How does a small helical protein grip a surface made mostly of polar groups? On this site of serine protease 1 from Streptomyces, aspartates, arginines and glutamines surrounded a tryptophan and a tyrosine, and any polar group that a binder covered would need a new partner in place of water. All the structures and binding outcomes that follow were computed, and none was measured.

The target sequence was: MEVVSKLNNKCLDVTDYKYVAGNPVQMWTCRQQTNQKWQFYSDSSLRAGGLCLTSAWGSGSNGSPVRLENCDGRAQQKWVLNSREDIVNPSADKCLDVVDVNRDSGARLQLWTCNGEAQQKWYAR

The starting design, a 79-residue minibinder, was: QLPPKLEAVSKEDLQKIIELAEKAIKAKGKISLNEMMDIVYASMLELFGDTDDLSRDEKIGDVAMEFYEQELKSLYEAQ

From the binder's second helix, Leu33 and Met37 lay against the target's Tyr17, Asn34 hydrogen-bonded to Asp13 and Asp16, and Asp38 engaged Trp28 and Arg31. The third helix met the target's Gln32 and Gln33. Each mutant was made from, and compared with, the best design so far, the baseline.

For Leu33→Tyr, the model expected binding to fall. Leucine had nestled against the target's Asp16 and Tyr17, whereas the mutant could not be placed reliably. Perhaps the ring was too bulky, and leucine stayed.

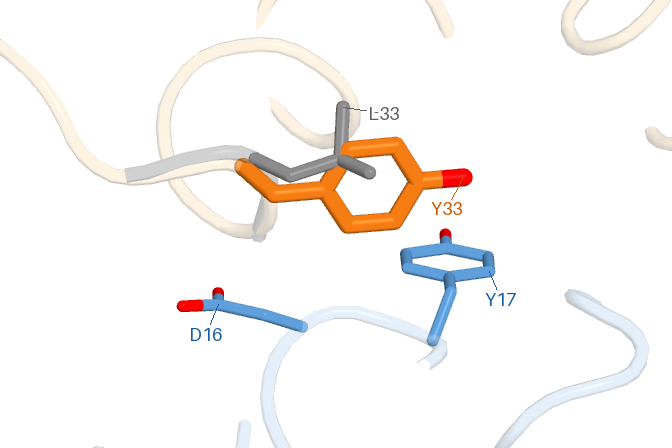
Leu33→Tyr, laid onto the earlier design's pose, with the old side chain gray, the new one orange and the target's Asp16 and Tyr17 blue. In every panel, a dashed line is a polar contact in that particular model; some don't hold up in repeat predictions, and the text doesn't count them.

Next, Asn34→Gln lowered predicted binding. Asparagine had bonded to the target's Asp13, traded backbone hydrogen bonds with Asp16 and leaned on Trp28. Glutamine gave no dependable complex, suggesting that an extra methylene put the amide out of register.

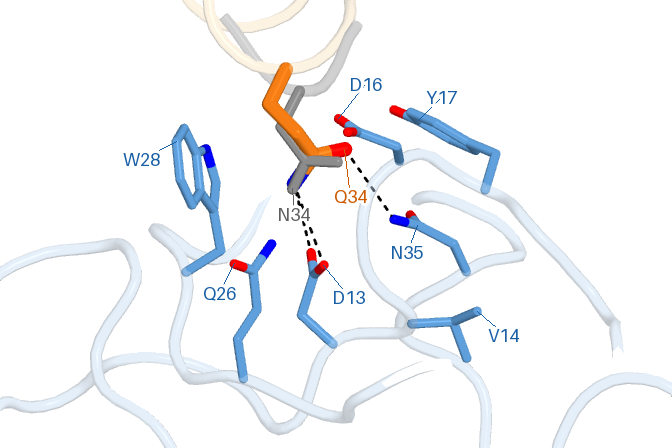
Asn34→Gln near the target's Asp13, Asp16 and Trp28.

With Gly61→Ser, the modelled complex seemed more tightly bound. Glycine, in the third helix, had offered only a backbone hydrogen bond to the target's Gln33. Serine kept it, added bonds to Gln33 and the backbone of Arg31 and Gln32, and touched Gln32. A small hydroxyl apparently suited this polar loop. Elsewhere, the binder's Leu54 reached Arg125 and its Tyr41 left Gln32. This mutant became the baseline.

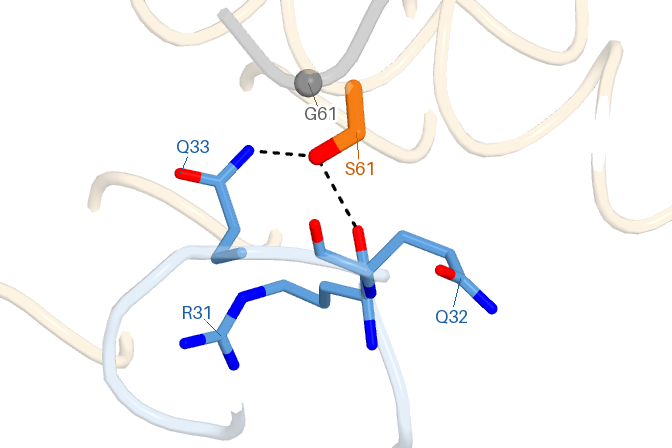
Gly61→Ser beside the target's Arg31, Gln32 and Gln33.

When the binder carried Ala42→Asp, its predicted affinity rose. Alanine, in the second helix, had made no lasting contact, but aspartate formed a salt bridge with the target's Arg31, plausibly complementing its charge alongside the binder's Asp38. The binder's Asn34 also gained a hydrogen bond to Gln26, while Leu54 slipped off Arg125. Asp42 was carried forward.

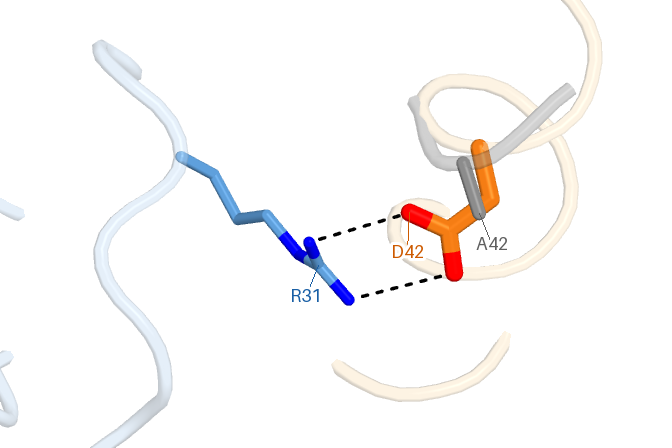
Ala42→Asp with the target's Arg31.

For Asn34→His, the model expected binding to fall sharply. Asparagine's network, now including the target's Gln26, gave way to an uncertain pose. Histidine can donate and accept hydrogen bonds, but its ring probably could not match the amide's geometry.

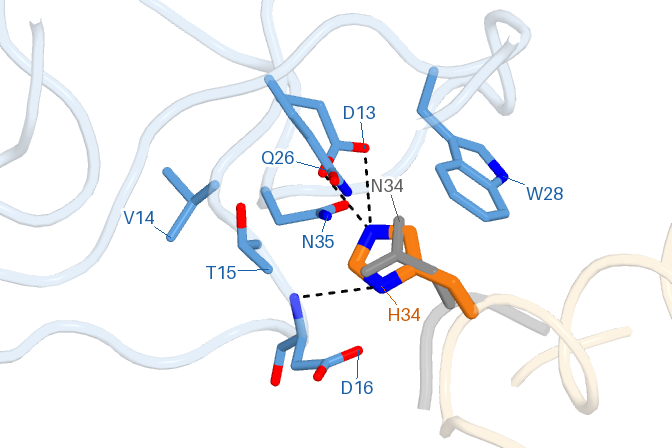
Asn34→His among the target's Asp13, Asp16, Gln26 and Trp28.

Then Asp57→Ile raised predicted binding. Aspartate, in the third helix, had only grazed the target's Gln32, while isoleucine rested against both Gln32 and Arg31. Long polar side chains have hydrocarbon stems, which may have favored a nonpolar neighbor. The binder's Leu54 returned to Arg125, although Ser61 lost its hold on Gln32. Ile57 joined the baseline.

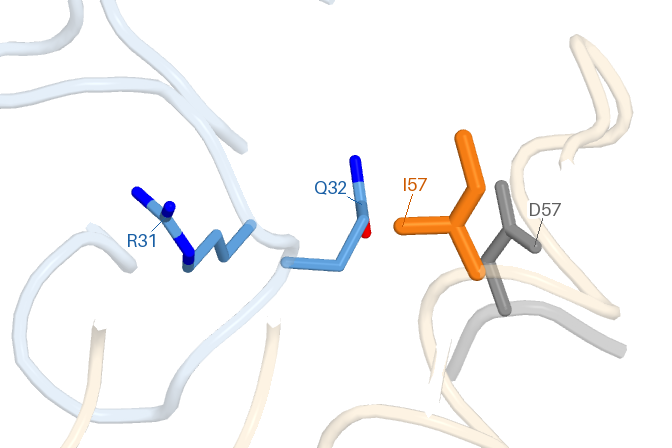
Asp57→Ile next to the target's Arg31 and Gln32.

With Ile18→Val, Glu22→Lys, Tyr41→Phe and Asp50→Pro together, the modelled complex seemed more tightly bound. Positions 18 and 22, in the first helix, and 50, in a loop, had no stable target contact before or after. Phe41 lay on the target's Arg31 as tyrosine had, and the binder's Ile57 lost touch with that arginine. These contacts did not explain the gain, and no single mutation could take the credit. All four were kept.

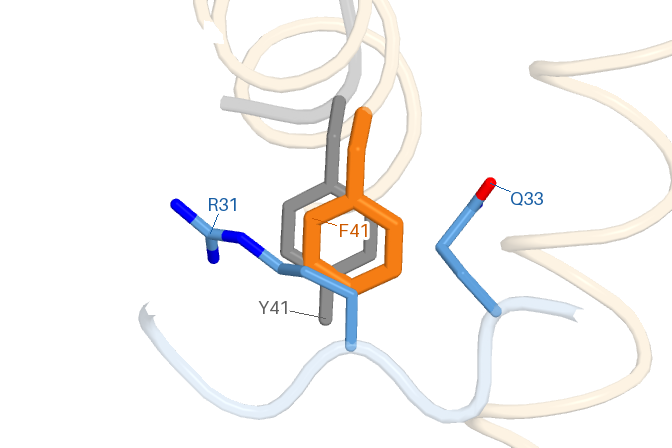
Tyr41→Phe near the target's Arg31 and Gln33.

When the binder carried Asn34→Glu, its predicted affinity dropped steeply. Glutamate retained the bonds to the target's Asp16 and Gln26, and even reached Asn35 and Tyr17. But it lost the bond to Asp13 and placed negative charge beside Asp13 and Asp16, where repulsion likely outweighed the additions. The binder's Ser61 also lost a bond to Gln33.

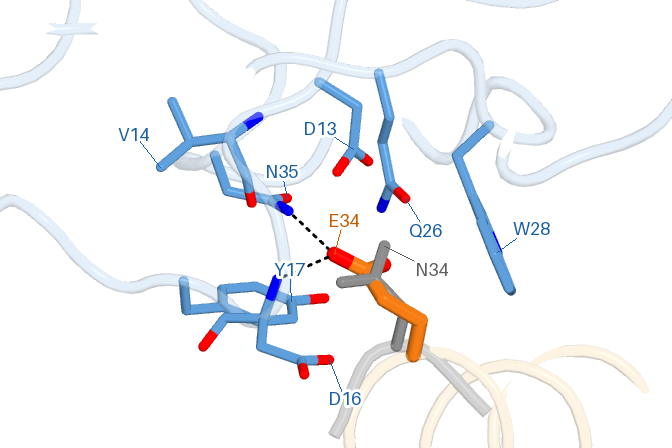
Asn34→Glu among the target's Asp13, Asp16, Gln26 and Asn35.

For Asp42→Gln, the model expected a large fall in binding. The salt bridge to the target's Arg31 vanished, and glutamine merely brushed Thr29. Taken with the earlier alanine, this suggested that the position was valuable for its charge.

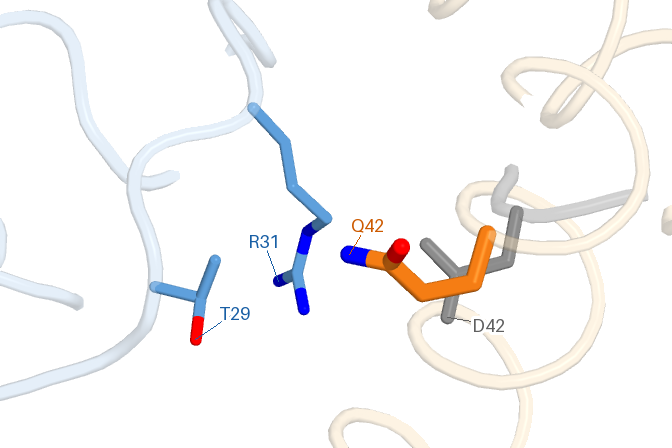
Asp42→Gln with the target's Thr29 and Arg31.

Back at position 34, Asn34→Asp lowered predicted binding. Nearly identical in shape, aspartate preserved the links to the target's Asp16, Gln26 and Trp28. Yet it lacked the amide's donor for Asp13 and brought like charge close to both target aspartates. The binder's Asp42 lost its bridge to Arg31 as well. Shape alone was apparently not enough.

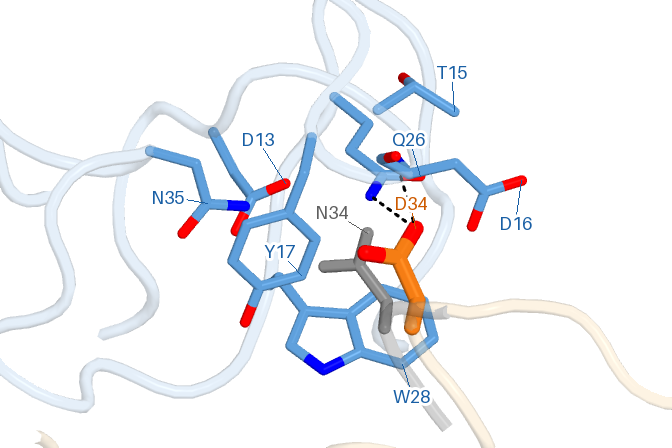
Asn34→Asp near the target's Asp13, Asp16, Gln26 and Trp28.

With Leu54→Asp, the modelled complex seemed more loosely bound. Leucine, in the third helix, had leaned on the target's Arg125. Aspartate formed no salt bridge there and scarcely reached Gln32, while the binder's Ser61 gave up a bond to Gln33. From this position, nonpolar contact seemed to serve the arginine better than opposite charge.

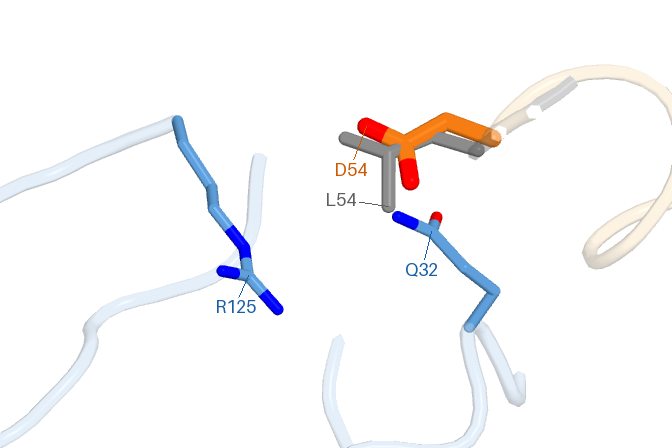
Leu54→Asp with the target's Gln32 and Arg125.

When the binder carried Asp38→Asn, its predicted affinity fell substantially. Asparagine still touched and hydrogen-bonded to the target's Trp28, but the salt bridge to Arg31 became a plain hydrogen bond. With shape so well conserved, the missing charge was the likely cause.

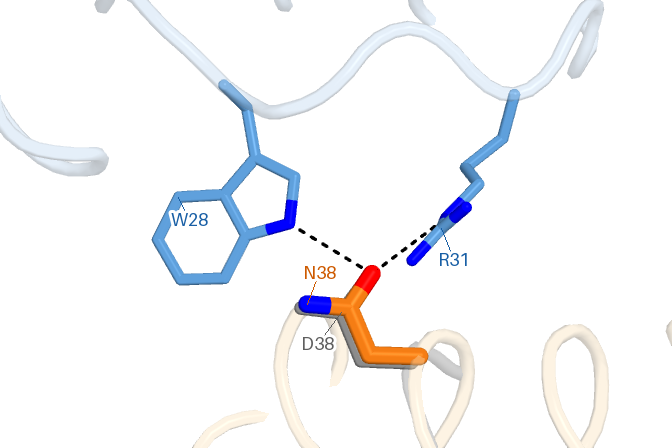
Asp38→Asn beside the target's Trp28 and Arg31.

For Lys5→Thr, the model expected binding to stay about level. Neither side chain, in a loop near the binder's amino terminus, engaged the target consistently, and the baseline kept lysine.

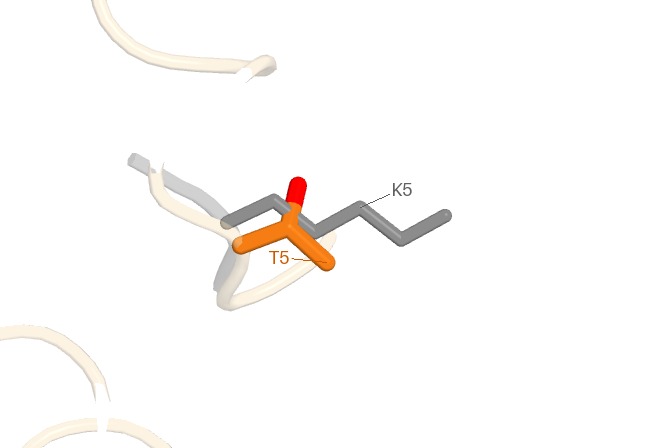
Lys5→Thr, with no target residue close enough to be drawn.

In the second helix, Asn34→Val greatly lowered predicted binding, and left the binder's placement unresolved. Valine's branched hydrocarbon could not replace the amide's hydrogen bonds, presumably leaving the target's Asp13 and Gln26 without a partner.

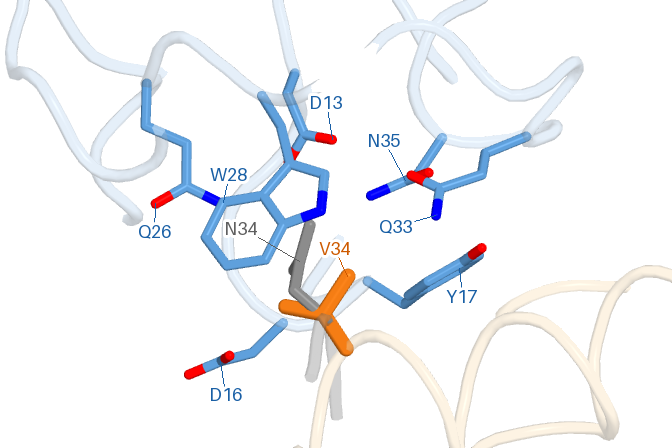
Asn34→Val among the target's Asp13, Asp16, Gln26 and Trp28.

With Ser61→Gln, the modelled complex seemed far more loosely bound. Glutamine still touched the target's Gln33, but serine's hydrogen bonds to that residue and to the Arg31 backbone were gone, and the binder's Leu54 left Arg125. The longer side chain probably kept the helix from approaching closely.

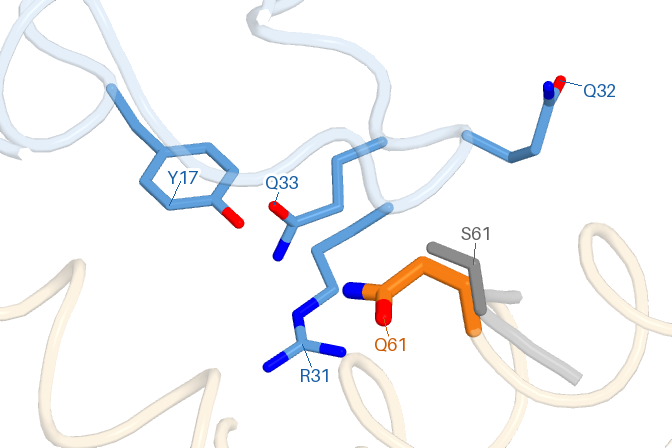
Ser61→Gln near the target's Arg31, Gln32 and Gln33.

When the binder carried Asn34→Tyr, its predicted affinity plunged. No trustworthy pose replaced asparagine's network with the target's Asp13, Asp16 and Gln26. The large ring seemed a poor fit for a site that had favored a short, neutral amide over every alternative tried.

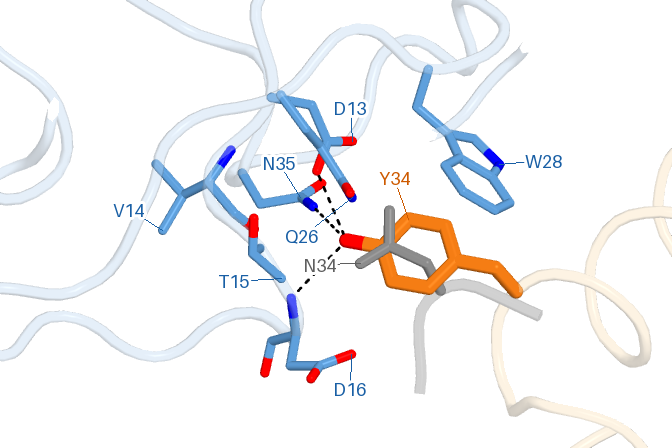
Asn34→Tyr among the target's Asp13, Asp16, Gln26 and Trp28.

For Ile57→Tyr, the model expected binding to fall a long way. Tyrosine kept the contact with the target's Gln32, added Arg31 and hydrogen-bonded to the backbone of Cys30. The binder's Ser61 regained Gln32, while Leu54 lost Arg125. The contacts did not readily explain so large a drop, though the ring may have shifted the helix. Isoleucine stayed.

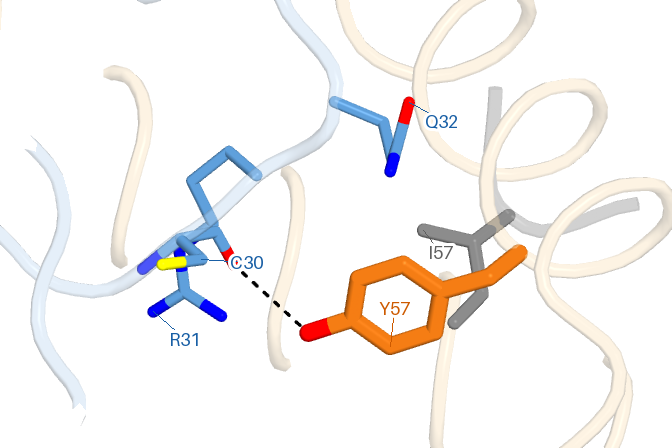
Ile57→Tyr beside the target's Cys30, Arg31 and Gln32.

The best design therefore combined Gly61→Ser, Ala42→Asp and Asp57→Ile with the jointly introduced Ile18→Val, Glu22→Lys, Tyr41→Phe and Asp50→Pro. It was predicted to bind far better than the start, through a confidently modelled interface that also included a salt bridge from the binder's Glu58 to the target's Lys37.

Its sequence was: QLPPKLEAVSKEDLQKIVELAKKAIKAKGKISLNEMMDIVFDSMLELFGPTDDLSRIEKISDVAMEFYEQELKSLYEAQ

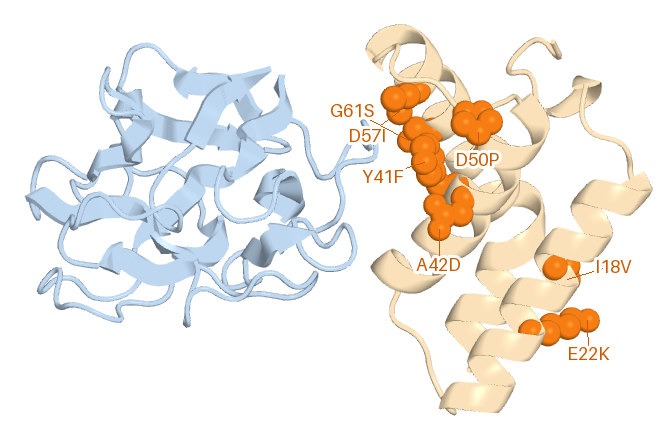
The whole final complex, with the target pale blue, the binder pale orange and the side chains that differ from the start as orange spheres.

So what did this target want? On the binder's second helix, the predictions favored asparagine at 34, facing the target's Asp13, Asp16 and Gln26, and aspartates at 38 and 42, pairing with Arg31, which also lay against the aromatic ring at 41. Leucine at 33 covered the target's Tyr17, helped by methionines at 37 and 65 that were never varied. On the third helix, they favored a small hydroxyl at 61 for the loop from Arg31 to Gln33, and aliphatic side chains at 54 and 57 against Arg125 and Gln32. They argued against negative charge near the target's aspartates, neutral amides in place of the acids at Arg31, and added bulk at binder positions 33, 34, 57 and 61.